# Mutating a minibinder against a gammaproteobacterial dehydratase

The target was a dehydratase from Gammaproteobacteria, represented by this sequence: MEFRIAADHPSLPGHFPGRPVVPGVVVLERVLQAIEAAHGPLPALRLPQVKFLQPLLPEQTARVELDGAAPRWRFRVLGQDGRLLASGDVAALEGA

The starting minibinder was: PPSFLDEEGLREWREAARELRRVLPGNPENLHFPRPEDAKDEAAARDYLERMKRLLRRVRPPPQ

All structures and outcomes below are computed predictions, and none was verified by measurement.

## Round 1: N30->D/R51->E/M52->R

Under N30->D/R51->E/M52->R, predicted affinity fell sharply, so the starting design remained the parent. Binder R51, in helix 2, had formed a salt bridge with target E29 and a hydrogen bond to target H9. Binder N30 had rested on target F52, and binder M52 had grazed target V25. The variant could not be placed reliably; repulsion between the new glutamate and target E29 was one possible cause.

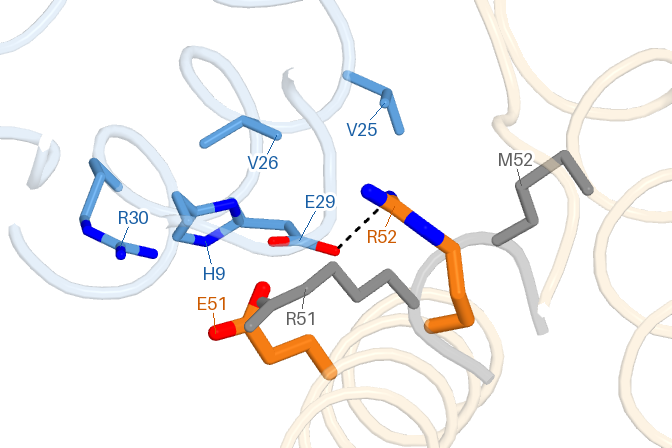
R51->E/M52->R, with old side chains gray, new ones orange, and target H9, V25, V26, E29 and R30 blue. Dashes in these pictures mark polar contacts in a single prediction; some don't hold up in repeat predictions, and the text doesn't count them.

## Round 2: L24->R/Y48->E

The predicted effect of L24->R/Y48->E on binding was severely detrimental, and the parent was kept. Binder L24, in a loop, had lain against target L28 and L47, and binder Y48, in helix 2, against target P23 and V25. No dependable complex emerged, plausibly because both mutations brought charge to a nonpolar surface.

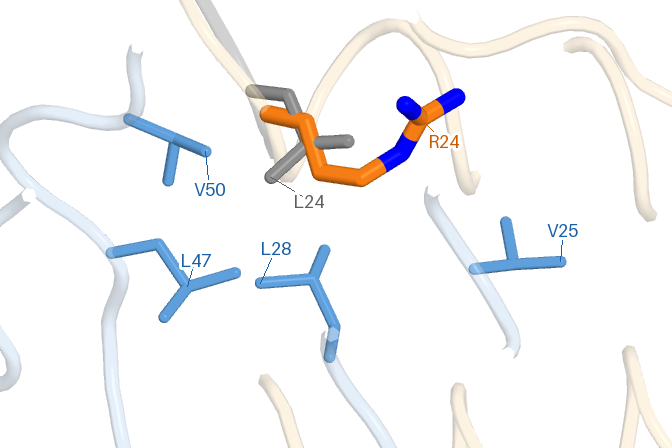
L24->R with target V25, L28, L47 and V50.

## Round 3: H32->Q

With H32->Q, the binder was predicted to bind more strongly, and it became the parent. The loop histidine had contacted target F16 and made a backbone hydrogen bond to target H15, whereas glutamine only brushed target R19, V21 and G24. Binder L55 gained contact with target V25, while binder N30 lost target F52. These contacts did not clearly explain the gain.

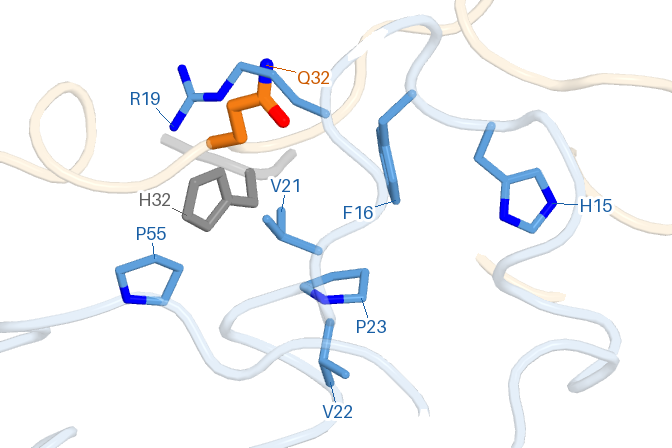
H32->Q with target H15, F16, R19 and V21.

## Round 4: L20->A/R60->Y/P62->K

Binding was modelled for L20->A/R60->Y/P62->K, which hurt it greatly and was discarded. Binder R60, in the C-terminal loop, had contacted target A44 and L93 and shared a backbone hydrogen bond with target L45. Binder L20 and P62 had only skimmed target V25 and R46, respectively. Position 60 thus had the most to lose, but without a reliable structure the cause remained open.

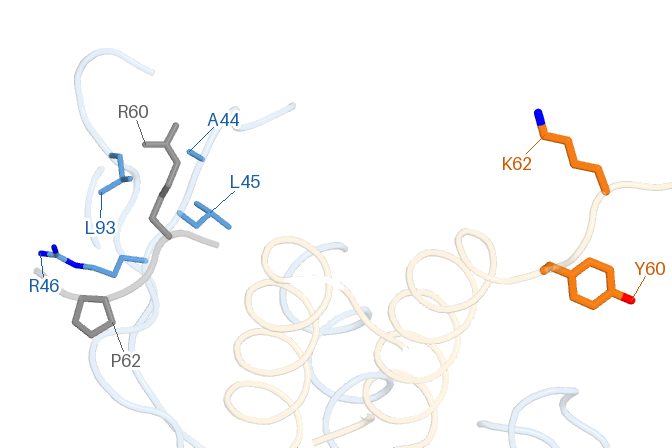
R60->Y/P62->K, overlaid on the parent's pose, with target A44, L45, R46 and L93.

## Round 5: R51->E

R51->E appeared to leave predicted affinity lower, and the parent stood. The arginine's salt bridge with target E29 vanished, and glutamate made only glancing contact with target H9, V25 and V26. Binder L24 also lost target L28, although binder N30 regained target F52. This single mutation suggested that a positive charge suited the position facing target E29.

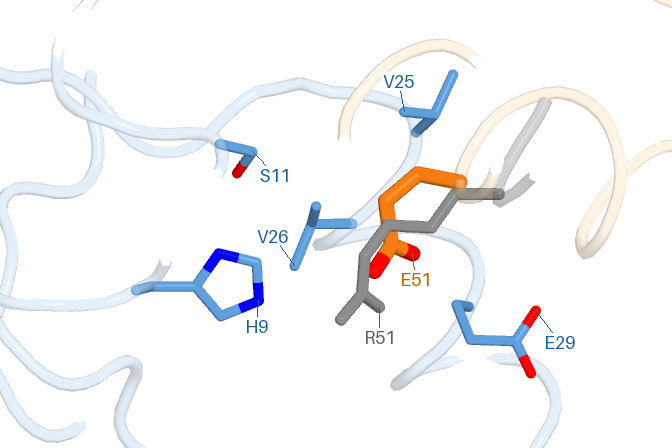
R51->E with target H9, S11, V25, V26 and E29.

## Round 6: L20->Y/V59->S

The computed consequence of L20->Y/V59->S for complex formation was a large loss, so neither mutation was kept. Binder V59, just beyond helix 2, had sat against target R46 and L47, while binder L20, in helix 1, had scarcely reached target V25. The variant's placement was uncertain. Serine may have removed useful nonpolar contact, or tyrosine may have crowded its surroundings.

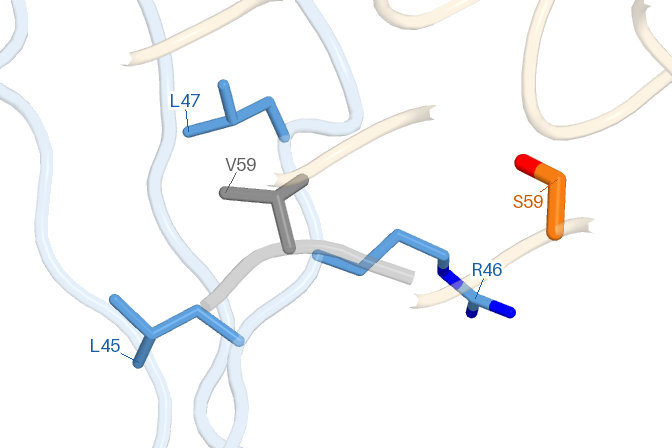
V59->S, overlaid on the parent's pose, with target L45, R46 and L47.

## Round 7: P36->A/P62->L

Under P36->A/P62->L, predicted affinity hardly moved, and the parent was retained. Binder loop position 36 made no lasting target contact with either side chain. At binder position 62, leucine turned a faint touch on target R46 into firmer contact, without evident benefit.

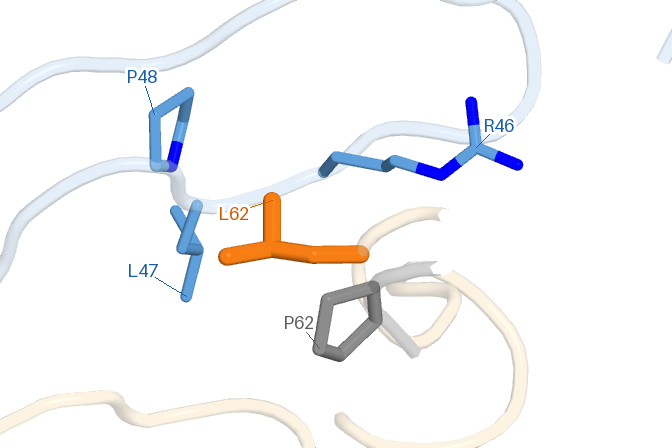
P62->L with target R46, L47 and P48.

## Round 8: P25->E/K40->D/R58->L

The predicted effect of P25->E/K40->D/R58->L on binding was strongly detrimental, and the variant was dropped. Binder P25 had contacted target L47, and binder K40 had brushed target P13, G14 and H15. Binder R58, in helix 2, had formed a salt bridge with target E36 and a backbone hydrogen bond with target L45. No trustworthy complex resulted. Leucine could not preserve that salt bridge, but either new acidic residue might also have contributed.

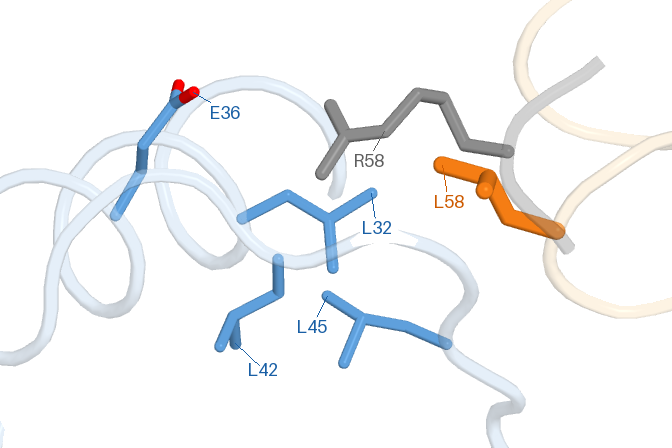
R58->L with target L32, E36, L42 and L45.

## Round 9: P62->L

With P62->L alone, the binder was expected to bind about as strongly, so the parent stayed. Proline had grazed target R46, whereas leucine lay against target P48, and binder N30 gained a hydrogen bond to the backbone of target F52. Additional contacts again brought no clear advantage.

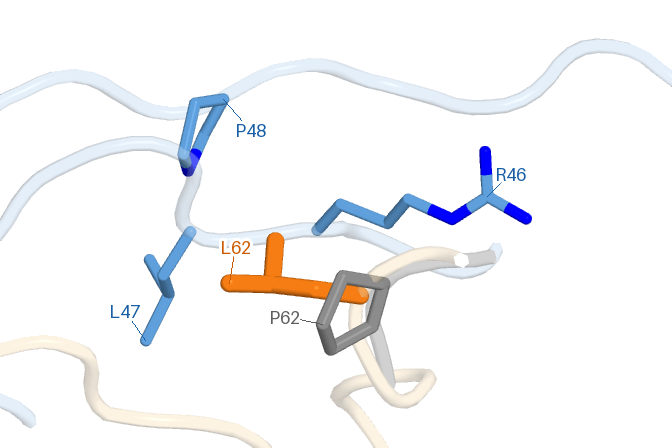
P62->L beside target R46, L47 and P48.

## Round 10: A44->E/L55->G

Binding was computed for A44->E/L55->G, which hurt it badly and was not carried forward. In helix 2, binder A44 had rested on target H15, and binder L55 on target V25. The variant found no convincing position on the target. Glycine removed a nonpolar side chain and may have loosened the helix, while glutamate may have been too large for the alanine's place.

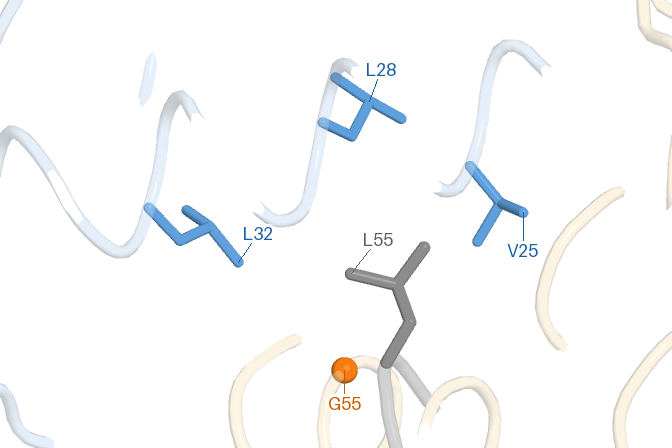
L55->G with target V25, L28 and L32.

## Round 11: L31->M

L31->M seemed to leave predicted affinity where it was, and the parent was unchanged. Methionine preserved this loop position's contact with target F52 and also reached target G24, while binder D38 gained a backbone hydrogen bond with target G14. One nonpolar side chain apparently served as well as the other.

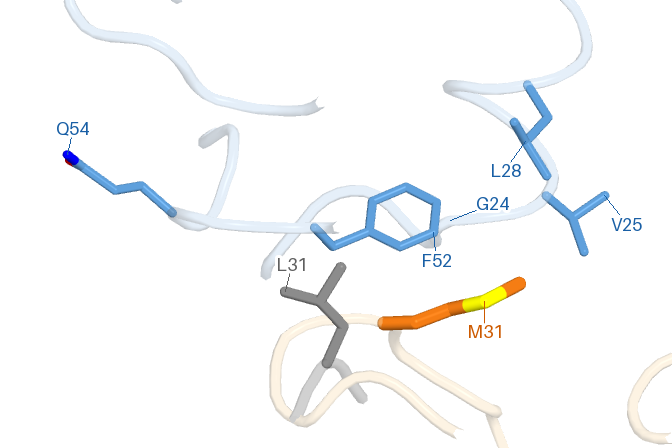
L31->M with target G24, V25, L28, F52 and Q54.

## Round 12: E29->P/L31->E/P62->L

The modelled consequence of E29->P/L31->E/P62->L for complex formation was a gain, and this variant became the parent. Binder E29 had lacked a stable contact, but its replacement proline met target F52. Binder position 31 gave up that ring and only skimmed target R19 and V21, while binder L62 contacted target R46 and P48.

Elsewhere, binder P28 also reached target F52, binder P25 gained target Q49 and V50, and binder L24 lost target L28. Proline rings often stack well on aromatic rings, which may have helped. Since P62->L alone had been neutral, the gain probably required at least one of the other mutations.

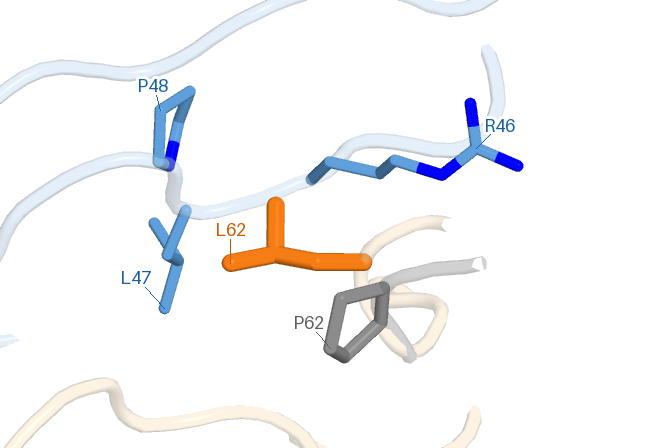
P62->L near target R46, L47 and P48.

## Round 13: V23->A/N30->P

Under V23->A/N30->P, predicted affinity moved upward, giving a new parent. Binder position 23, in helix 1, still grazed target L47, and binder position 30 kept its backbone hydrogen bond to target R19. Binder P25 gained target P48, and binder Q32 gained target P55, while binder P28, P34 and V59 lost target F52, P23 and R46, respectively. Proline may have stiffened the loop in a useful shape, but neither mutation was tested alone.

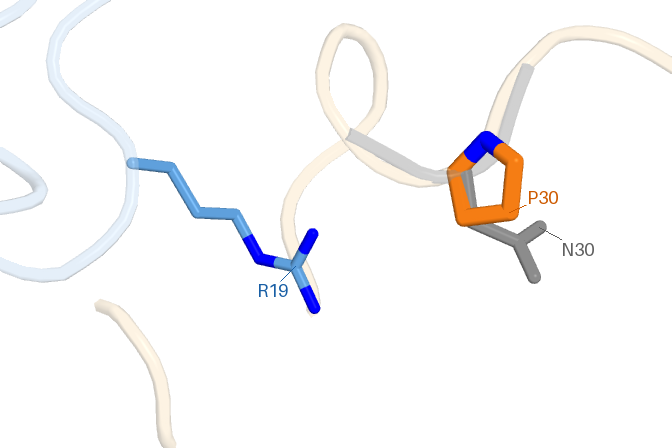
N30->P with target R19.

## Round 14: P25->E

The effect of P25->E on predicted binding was highly detrimental, so proline was kept. It had nestled against target P48, Q49 and V50, at the start of a strand, whereas glutamate only brushed the first two. Binder Q32, F33 and P34 lost target P55, F52 and F16, respectively, despite gains elsewhere. Proline probably both fitted this surface and organized the following loop.

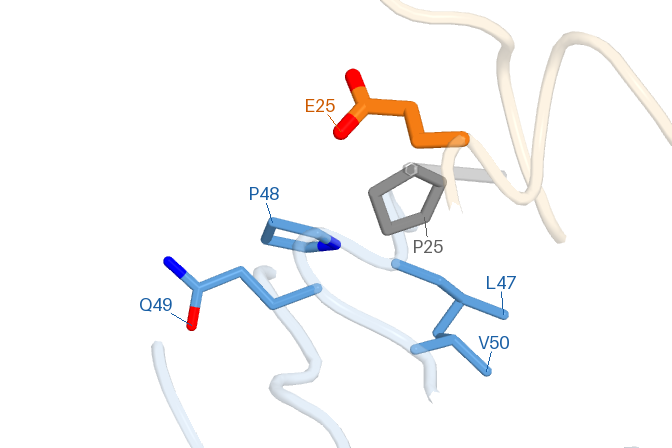
P25->E with target L47, P48, Q49 and V50.

## Round 15: E31->D/Q32->K

With E31->D/Q32->K, the binder was predicted to bind much less strongly, and the parent remained. Binder position 31 stayed marginal. Lysine kept the backbone hydrogen bond with target G24 but lost the glutamine's contacts with target F52 and P55. Binder D38 lost its salt bridge with target R19, and binder A39 lost target F16, suggesting a wider disturbance of the loop.

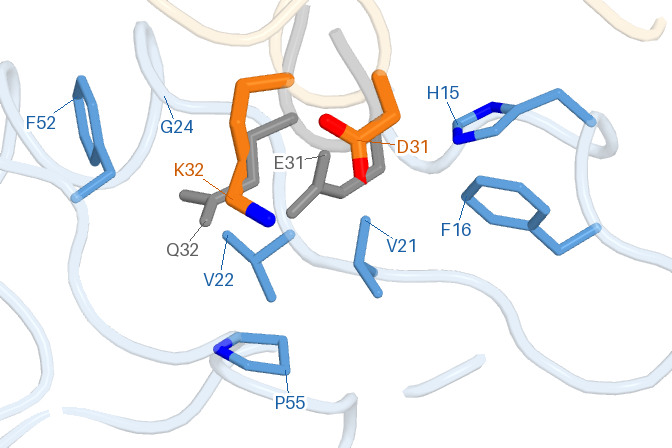
E31->D/Q32->K with target F16, V21, G24, F52 and P55.

## Round 16: P1->G/W13->Y/A39->F

Binding was modelled for P1->G/W13->Y/A39->F, which hurt it severely and was set aside. Binder position 1 had no persistent contact before or after, and binder position 13, in helix 1, lost a faint touch on target F16. Binder A39 had fitted against that same ring, but phenylalanine merely grazed target S11, P13 and G14. Binder Q32 also lost its backbone hydrogen bond with target G24. The added bulk may have displaced the loop.

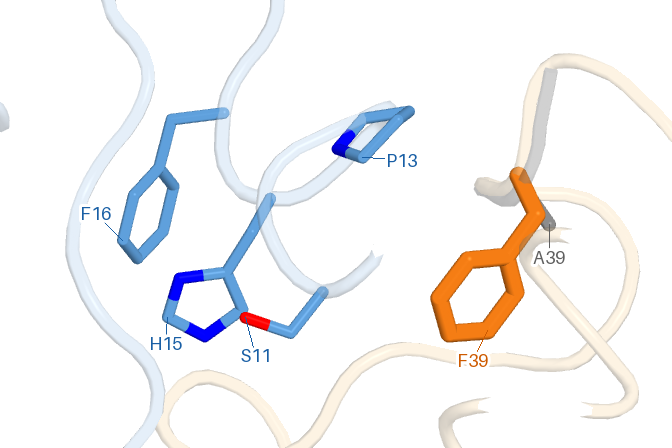
A39->F with target S11, P13, H15 and F16.

## Round 17: W13->Y/A39->F

W13->Y/A39->F appeared to leave predicted affinity far lower, and the parent was retained. Both positions again lost target F16, with phenylalanine only skimming target P10 and S11. Binder P34 and D38 lost packing against target F16 and R19, respectively. P1->G was therefore unnecessary for the loss. Crowding at binder position 39 remained plausible, although W13->Y could not be excluded.

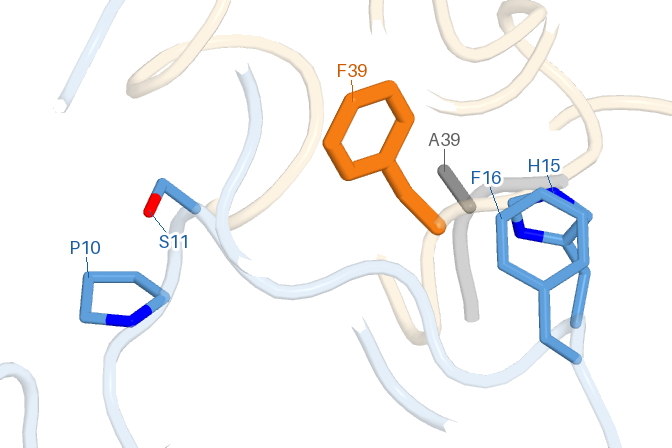
A39->F with target P10, S11, H15 and F16.

## The design carrying V23->A/E29->P/N30->P/L31->E/H32->Q/P62->L

The best design combined rounds 3, 12 and 13. Its interface was confidently modelled, and it was predicted to bind far better than the starting design.

Its sequence was: PPSFLDEEGLREWREAARELRRALPGNPPPEQFPRPEDAKDEAAARDYLERMKRLLRRVRPLPQ

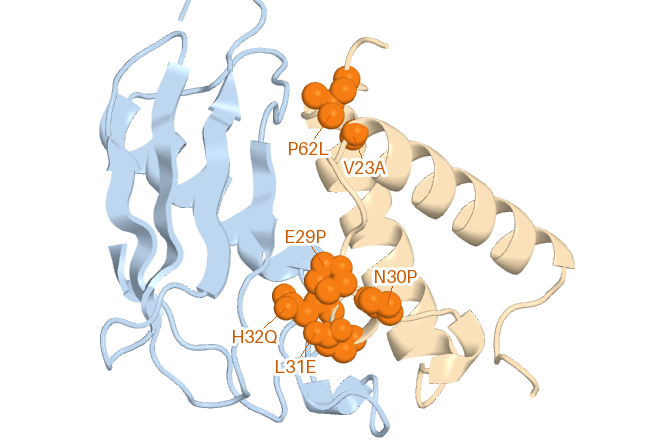
The whole final complex, with the target pale blue, the binder pale orange, and side chains that differ from the start as orange spheres.

## What the target wanted from a binder

The predictions favored a proline-rich loop, with binder P25 against target P48, Q49 and V50, and binder P29, Q32 and F33 around target F52. Glutamine outperformed histidine at binder position 32. Compact binder P34 and A39 met target F16, while acidic binder D38 paired with target R19.

Along helix 2 and beyond, the favored design placed positive binder R51 and R54 opposite target E29, aromatic binder Y48 on target F16, P23 and V25, and aliphatic binder L55 and V59 on target L28 and L47, respectively. The backbones of binder R58 and R60 hydrogen-bonded to target L45.

The predictions argued most directly against glutamate at binder positions 25 and 51. Combined mutations also cautioned, less conclusively, against charge at binder positions 24 and 48, lysine at 32, bulk at 39, and smaller side chains at 55 and 59.